# Varying an antibody Fv against ribosomal protein mL53

The surface covered by this antibody Fv lay on large ribosomal subunit protein mL53, from Amniota. It comprised a strand, the loop that follows it and one face of a helix, and it mixed nonpolar side chains with charged ones. Every structure and binding outcome described here was predicted by computation, and none was measured.

Target sequence: MAAALARLGLRPVKQVRVQFCPFEKNVESTRTFLQTVSSEKVRSTNLNCSVIADVRHDGSEPCVDVLFGDGHRLIMRGAHLTALEMLTAFASHIRARDAAGSGDKPGADTGR

Starting Fv: VH: EVQLVESGAEVKKPGSSVKVSCKASGGIFGGYVISWVRQAPGQGLEWMGRIFPALGSARYAQKFQGRVTITADESTSTAYMELSSLRSEDTAVYYCARPTESIVNSDLGYWGQGTTVTVSS VL: QSALTQPASVSGSLGQSVTISCTGTSSNIGGGSLVSWYQQHPGKAPNLMIYDGKRQPGVSNRFSGSKSGNTASLTISGLQAEDEADYYCSSIASNKELVFGGGTKLTVL

This is the structural model for those sequences.
Amino acid sequence: MAAALARLGLRPVKQVRVQFCPFEKNVESTRTFLQTVSSEKVRSTNLNCSVIADVRHDGSEPCVDVLFGDGHRLIMRGAHLTALEMLTAFASHIRARDAAGSGDKPGADTGR
Amino acid sequence: EVQLVESGAEVKKPGSSVKVSCKASGGIFGGYVISWVRQAPGQGLEWMGRIFPALGSARYAQKFQGRVTITADESTSTAYMELSSLRSEDTAVYYCARPTESIVNSDLGYWGQGTTVTVSS
Amino acid sequence: QSALTQPASVSGSLGQSVTISCTGTSSNIGGGSLVSWYQQHPGKAPNLMIYDGKRQPGVSNRFSGSKSGNTASLTISGLQAEDEADYYCSSIASNKELVFGGGTKLTVL
């Protein structure tokens, strides 16, 4: 967990909406996800990224809704995922977008 | 566009193993699970398990625990399903599938073409 | 025996409406898990039609999905010959396994 998340950055992320009912079952992973992405270290990587805690009391299932700068959305239903799974999926989607912009990945722009 | 392309048909003897590959293109391979679903002739769909490629962690349906191994190789964007100790009732079409928007839920919108595995003596 | 129960077959005439049921338990549909519906023509992979009551891109508005309690329903209005296929519901269970219904063969008369 720690190594995979050590460099979590929000540069390609426009908004993270974290929805959960705090007194329902199966919300711990979603709460942990919110705590992780709300940390000063992570938030400081993109001050323009909106992180919204959508606390509900209607029994709705926990949900993390990520909007990326390129318009894509990532939906994570936390009732069936661990915090590690959610954060790893999130990091994987971020890395793919950072790599496309940076050119540091294997197969980066070779010119011609 | 996300595409999943599976390896070719296999004919196997009882007691042997089969390994089916599923090569993904057009998407983010590590950020979604790849599920394996089989369908015996004239029968319904049966979930076998899934792999989360970015973690390398797999989960198996209880029925297949101990006989199935699901792996992934991020460098080639390929998932694998290996089924051991084959029996005639393992004759089926084997599909790989990926969710459209969720990571692990039931919205399997991308499917491989299916790999026919025939187990006969 | 599938964790999600569907009728083995349903039939309807051209232009009619049919409804295919999918009944689960509190460990899946009744516990709030989202439901998917698949159409499968012979020799082809399943095609995702509906997830969480939402039609997938390219799916006709003749297809609709609903859920109440332990039961999800797929309704097909204005039946056409190409609707003749097998239909499967699916949901994720509390043990985190993906489950499918046993399938329903739709015959268009």
């Amino acid at each position: 967990m720690a190594a995979a998340l050590a460099r979590l950055g929000l540069r390609p992320v426009k908004q993270v909406r974290v929805q959960f009912c705090p007194f329902e079952k199966n919300v711990e992973s979603t709460r942990t996800f919110l705590q992780t992405v709300s940390s000063e270290k992570v938030r400081s990587t993109n001050l323009n990224c909106s992180v919204i805690a959508d606390v509900r009391h209607d029994g709705s299932e926990p949900c993390v809704d990520v909007l990326f700068g390129d318009g894509h959305r990532l939906i994570m239903r936390g009732a069936h995922l661990t915090a590690l799974e959610m954060l790893t999926a999130f990091a994987s989607h971020i890395r793919a977008r950072d790599a496309a912009g940076s050119g540091d990945k294997p197969g980066a722009d070779t010119g011609r | 566009e996300v595409q999943l392309v599976e390896s070719g048909a296999e004919v196997k003897k009882p007691g042997s193993s089969v390994k089916v590959s599923c090569k993904a293109s057009g998407g983010i391979f590590g950020g979604y699970v790849i599920s394996w679903v089989r369908q015996a002739p004239g029968q319904g769909l049966e979930w076998m398990g899934r792999i989360f490629p970015a973690l390398g962690s797999a989960r198996y349906a209880q029925k297949f625990q101990g006989r199935v191994t699901i792996t992934a190789d991020e460098s080639t964007s390929t998932a694998y399903m290996e089924l051991s100790s084959l029996r005639s009732e393992d004759t089926a079409v084997y599909y790989c599938a990926r969710p459209t928007e969720s990571i692990v839920n039931s919205d399997l919108g991308y499917w491989g073409q299916g790999t026919t595995v025939t187990v006969s003596s | 025996q599938s964790a999600l129960t569907q009728p083995a077959s349903v039939s309807g005439s051209l232009g009619q409406s049919v409804t295919i049921s999918c009944t689960g338990t509190s460990s899946n549909i009744g516990g709030g898990s989202l439901v998917s519906w698949y159409q499968q023509h012979p020799g082809k992979a399943p095609n995702l039609m509906i997830y969480d009551g939402k039609r997938q891109p390219g799916v006709s508005n003749r297809f609709s999905g609903s859920k109440s309690g332990n039961t999800a329903s797929l309704t097909i209005s204005g039946l056409q010959a190409e609707d003749e296929a097998d239909y499967y519901c699916s949901s994720i269970a509390s043990n985190k396994e993906l489950v499918f219904g046993g399938g329903t063969k739709l015959t268009v008369l």

Binder residues are marked HC (heavy chain) or LC (light chain), and unmarked residues belong to the target. Numbering is sequential along each chain and follows no antibody scheme. Each candidate was made from the best design so far, called the incumbent, and compared with it.

## 1. LC p.Ser33Thr

LC Ser33, in CDR-L1, only grazed target His80. Threonine, which adds a methyl group, was predicted to be neutral. It lightly brushed Glu61 instead, probably too far out on the rim to matter, and the starting design remained the incumbent.

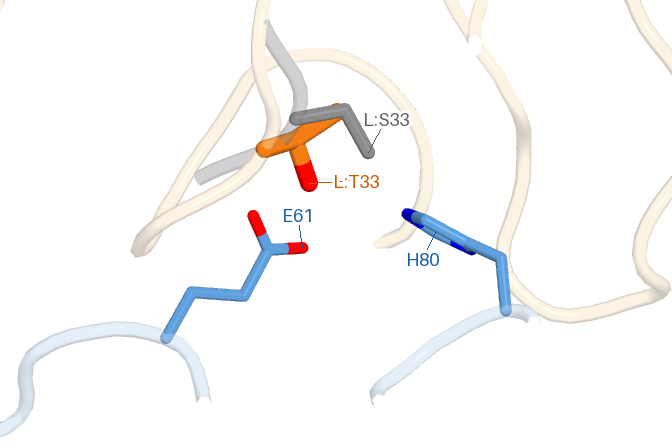
LC p.Ser33Thr near target Glu61 and His80, with the old side chain gray, the new one orange and target residues blue. Dashes in these pictures mark polar contacts in a single prediction; the text follows the consensus of the predictions, so the two can differ.

## 2. HC p.Ile28Thr

HC Ile28, in CDR-H1, rested against His93 and Ala96 on the target helix. With the smaller, more polar threonine, predicted binding was unchanged. HC Thr28 kept the His93 contact but lost Ala96, suggesting that the latter contributed little. The change was not kept.

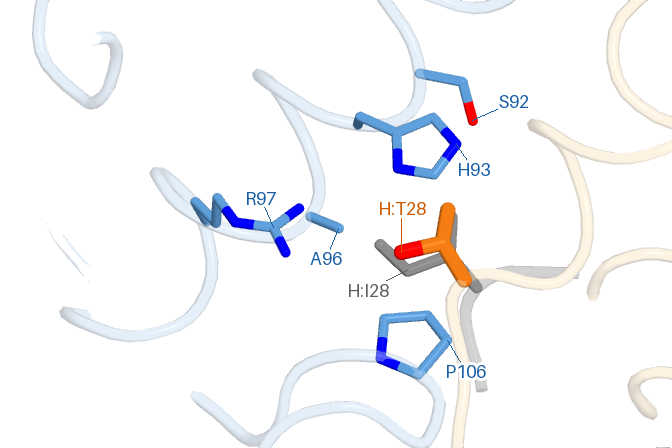
HC p.Ile28Thr with target Ser92, His93, Ala96 and Arg97.

## 3. HC p.Ile28Leu

The same isoleucine over His93 and Ala96 was next exchanged for its isomer, leucine. This candidate tied with the incumbent in silico and was set aside. Leucine held both contacts and also reached Ser92, so touching more of the helix did not by itself bring a gain.

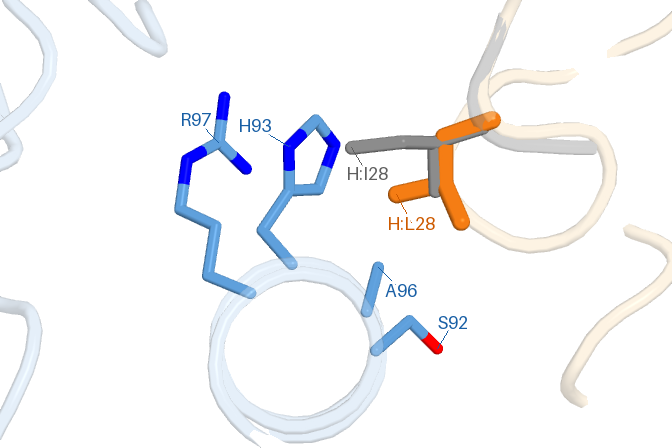
HC p.Ile28Leu beside target Ser92, His93, Ala96 and Arg97.

## 4. LC p.Lys96Ser

LC Lys96, in CDR-L3, made only glancing contact with Ala79 and His80 in the target loop. Serine was predicted to stabilize the complex, and this candidate became the incumbent.

LC Ser96 lay against His80 and formed a hydrogen bond with it, while HC Phe52 gained contact with Thr88. A short, uncharged side chain probably suited this loop better than a long, flexible cation that gripped nothing firmly.

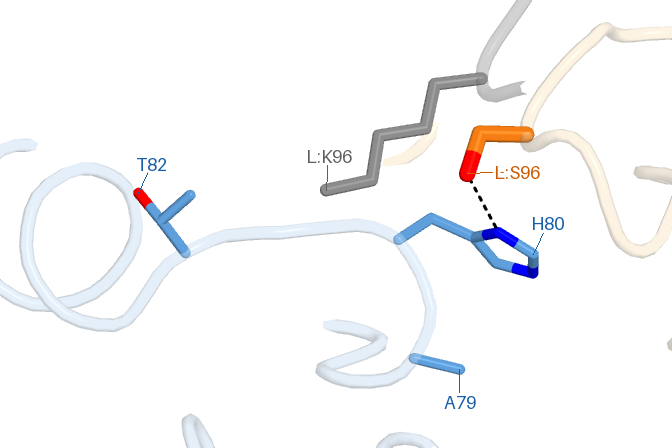
LC p.Lys96Ser with target Ala79, His80 and Thr82.

## 5. HC p.Phe52Tyr

HC Phe52, in CDR-H2, covered Glu85, Thr88 and Ala89 on the helix. Tyrosine, the same ring with a hydroxyl, underperformed in silico and was dropped.

It formed hydrogen bonds to the backbone of Glu85 and Ala89 and still leaned on both, but it lost Thr88. Burying a hydroxyl means stripping away its water, and the new bonds may not have repaid that cost or made up for the extra bulk.

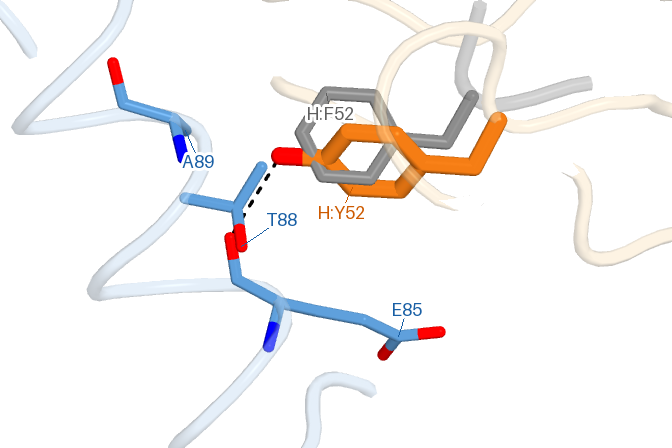
HC p.Phe52Tyr beside target Glu85, Thr88 and Ala89.

## 6. LC p.Ser33Ile

In the current incumbent, LC Ser33 formed a hydrogen bond with target Glu61. Nonpolar isoleucine left predicted binding essentially unchanged, so serine stayed. LC Ile33 merely skimmed Glu61, which suggests that the bond had been worth little, as is common where water can substitute.

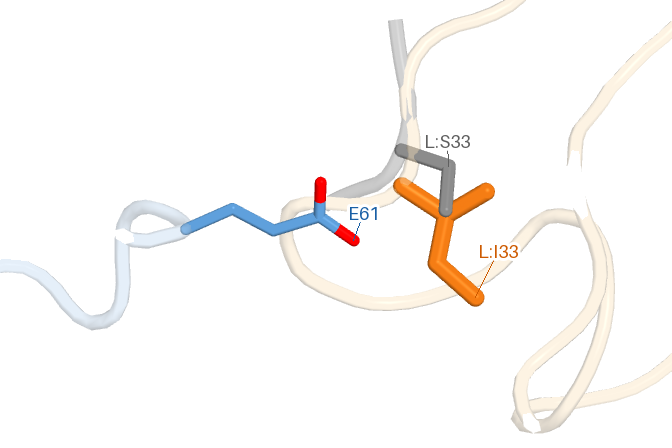
LC p.Ser33Ile near target Glu61.

## 7. HC p.Phe52Lys

Lysine replaced the HC Phe52 ring that sat over Glu85, Thr88 and Ala89. The change was predicted to be strongly deleterious and was discarded. The binder could not be placed reliably on the target, leaving no contacts to interpret. Plausibly, this patch needed nonpolar cover that a charged side chain could not supply, even with Glu85 nearby.

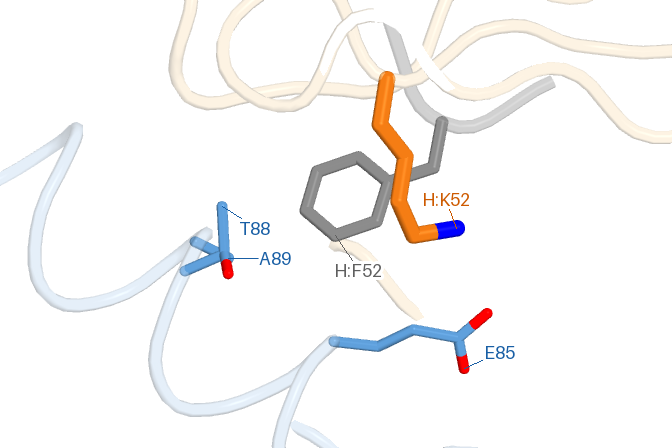
HC p.Phe52Lys with target Glu85, Thr88 and Ala89.

## 8. LC p.Ser96Glu

LC Ser96, nestled against His80 and hydrogen-bonded to it, was changed to glutamate. The candidate was inferior by the score, and serine was retained.

Glutamate preserved both interactions, but others moved. LC Asp52 gained a salt bridge to Arg77, while LC Lys54 brought a like charge close to that arginine. HC Phe52 lost Thr88, and HC Ser102 lost its packing against Ile75. Since lysine had also trailed serine, a long, charged residue may be hard to accommodate here whatever its sign.

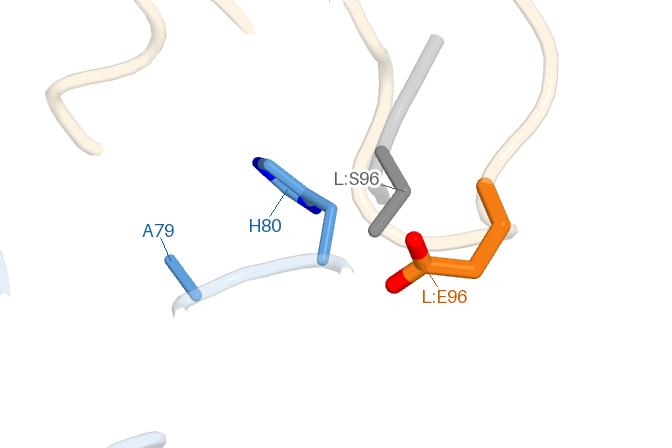
LC p.Ser96Glu beside target Ala79 and His80.

## 9. HC p.Ser57Gly

HC Ser57, in CDR-H2, scarcely reached target Glu85. Removing its side chain was predicted to be neutral, and the incumbent stood. Glycine had no consistent contact with the target, and packing was lost between HC Phe52 and Thr88 and between LC Ser96 and His80. The contacts do not explain why these losses carried no clear cost.

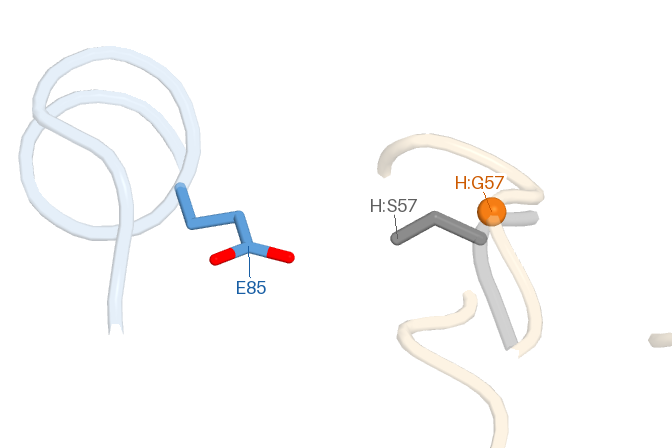
HC p.Ser57Gly near target Glu85.

## 10. HC p.Phe52Leu

HC Phe52, still lying across Glu85, Thr88 and Ala89, was changed to leucine. This candidate outperformed the incumbent in silico and replaced it, carrying LC Ser96 along.

HC Leu52 touched Glu85 and Ala89 but not Thr88, and HC Gly31 gained a backbone hydrogen bond to Ser92. Loss of Thr88 alone was therefore unlikely to explain the tyrosine result. Taken together, the variants suggest a preference for a compact nonpolar side chain, which may let the neighboring loop settle against the helix.

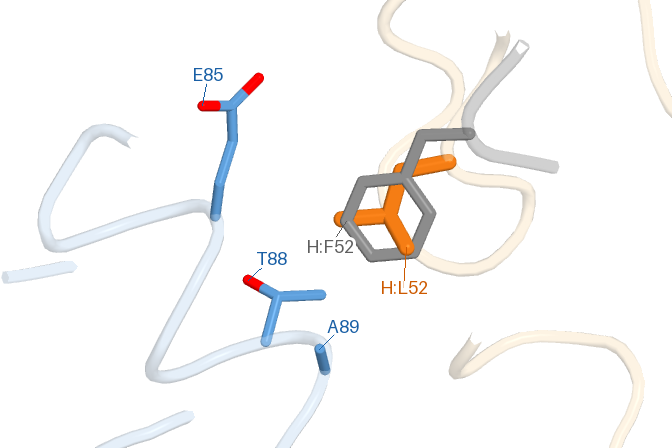
HC p.Phe52Leu with target Glu85, Thr88 and Ala89.

## 11. HC p.Ile28Thr

HC Ile28 still contacted His93 and Ala96 when threonine was tried on the new incumbent. Predicted binding was again unchanged, and isoleucine stayed. Threonine held only His93, while HC Tyr32 picked up Leu74. As before, the Ala96 contact appeared dispensable.

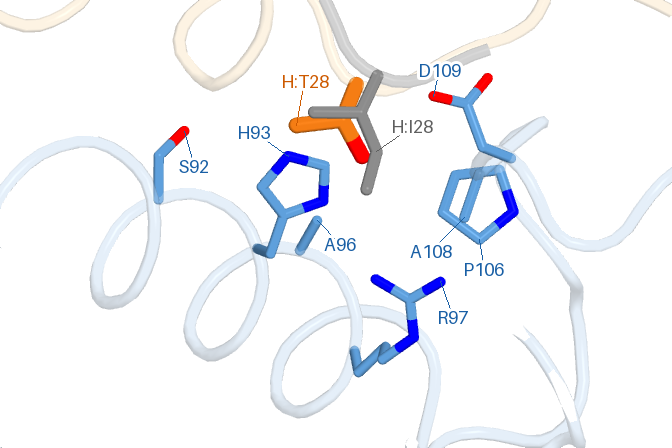
HC p.Ile28Thr with target residues including Ser92, His93, Ala96 and Arg97.

## 12. HC p.Ile103Glu

HC Ile103, in CDR-H3, sat against the nonpolar Leu74, Met76 and Leu81 and shared a backbone hydrogen bond with Ile75 in the target strand. Glutamate was predicted to stabilize the complex greatly, and the candidate became the incumbent.

The binder shifted on the target. HC Glu103 lay against Ile75 and formed a salt bridge with Arg77. HC Arg50 bonded to the His80 backbone and took over from HC Arg59 as the salt-bridge partner of Glu85. HC Ser57 settled against Glu85, while HC Glu101 lost its packing and backbone bond with Ile75.

Pairing with Arg77 probably favored the new arrangement, although so much moved that no single contact can take the credit. A residue's old surroundings can be a poor guide when the whole binder is free to reposition.

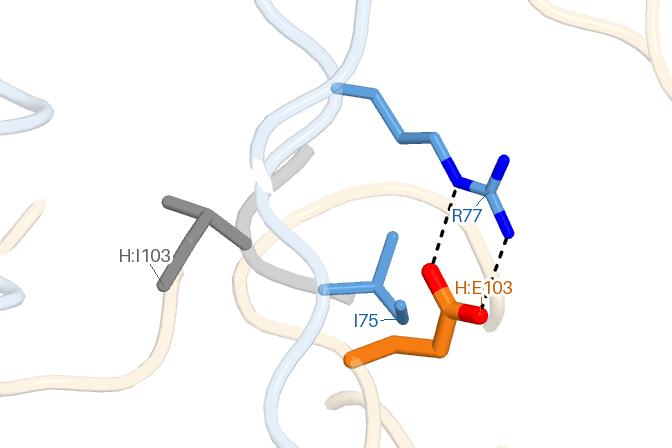
HC p.Ile103Glu with target Ile75 and Arg77, the old binder laid onto the new pose.

## 13. HC p.Ile28Leu

In the shifted complex, HC Ile28 continued to rest on His93 and Ala96. Leucine was neither superior nor inferior by the score and was not adopted. It touched the same residues, consistent with a position indifferent to side-chain branching.

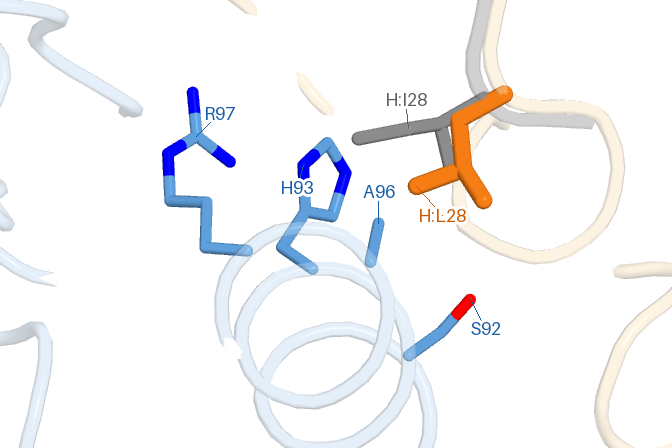
HC p.Ile28Leu near target Ser92, His93, Ala96 and Arg97.

## 14. HC p.Leu55Val

HC Leu55, in CDR-H2, leaned on Leu84, Glu85 and Thr88. Shortening it to valine was predicted to be neutral, leaving the incumbent in place. Valine reached the same residues, although HC Gly31 lost its bond to Ser92. Either aliphatic side chain seemed sufficient to cover this end of the helix.

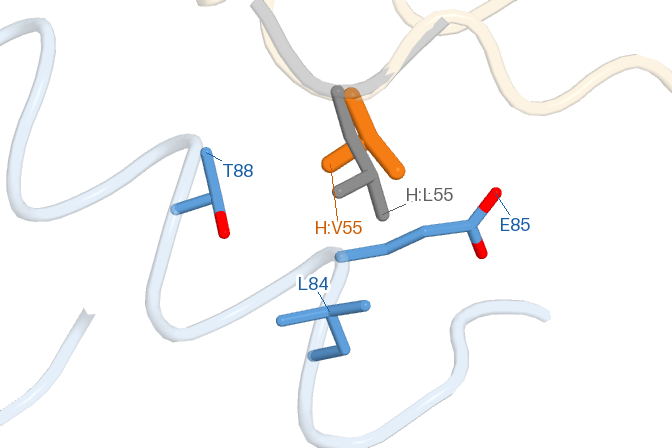
HC p.Leu55Val beside target Leu84, Glu85 and Thr88.

## What the predictions favor

The best design combined LC p.Lys96Ser, HC p.Phe52Leu and HC p.Ile103Glu. It far outperformed the starting Fv in silico, and its interface was predicted with confidence.

Final Fv: VH: EVQLVESGAEVKKPGSSVKVSCKASGGIFGGYVISWVRQAPGQGLEWMGRILPALGSARYAQKFQGRVTITADESTSTAYMELSSLRSEDTAVYYCARPTESEVNSDLGYWGQGTTVTVSS VL: QSALTQPASVSGSLGQSVTISCTGTSSNIGGGSLVSWYQQHPGKAPNLMIYDGKRQPGVSNRFSGSKSGNTASLTISGLQAEDEADYYCSSIASNSELVFGGGTKLTVL

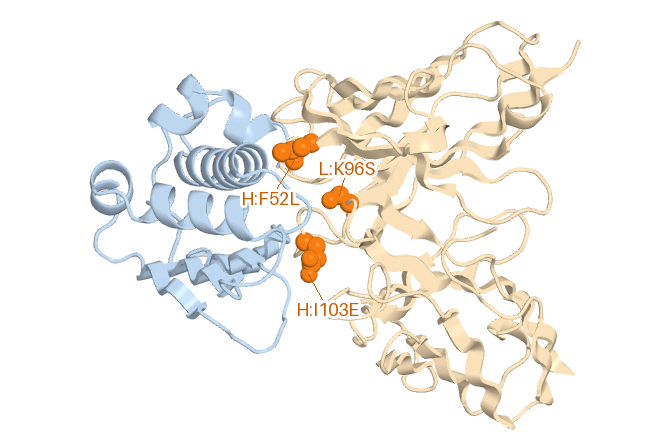
The final complex, with the target pale blue, the binder pale orange and side chains that differ from the start as orange spheres.

Along the target strand, the predictions favored an acidic residue at HC 103, facing Arg77. In the final model, LC Leu34, LC Tyr51 and HC Asn105 also engaged that arginine. HC Ser102 and HC Val104 paired with the Ile75 backbone, and HC Val104 covered Leu74, Met76 and Ala89. These supporting positions were not varied.

On the helix, the predictions favored a compact nonpolar residue at HC 52, with leucine or valine at HC 55, while HC Arg50 met the charge of Glu85. At the loop, they favored a small, uncharged hydrogen-bonding partner for His80 at LC 96. HC 28, HC 57 and LC 33 tolerated the changes tried but offered no gain. The choices to avoid, by these predictions, were tyrosine and especially lysine at HC 52, and long, charged side chains at LC 96.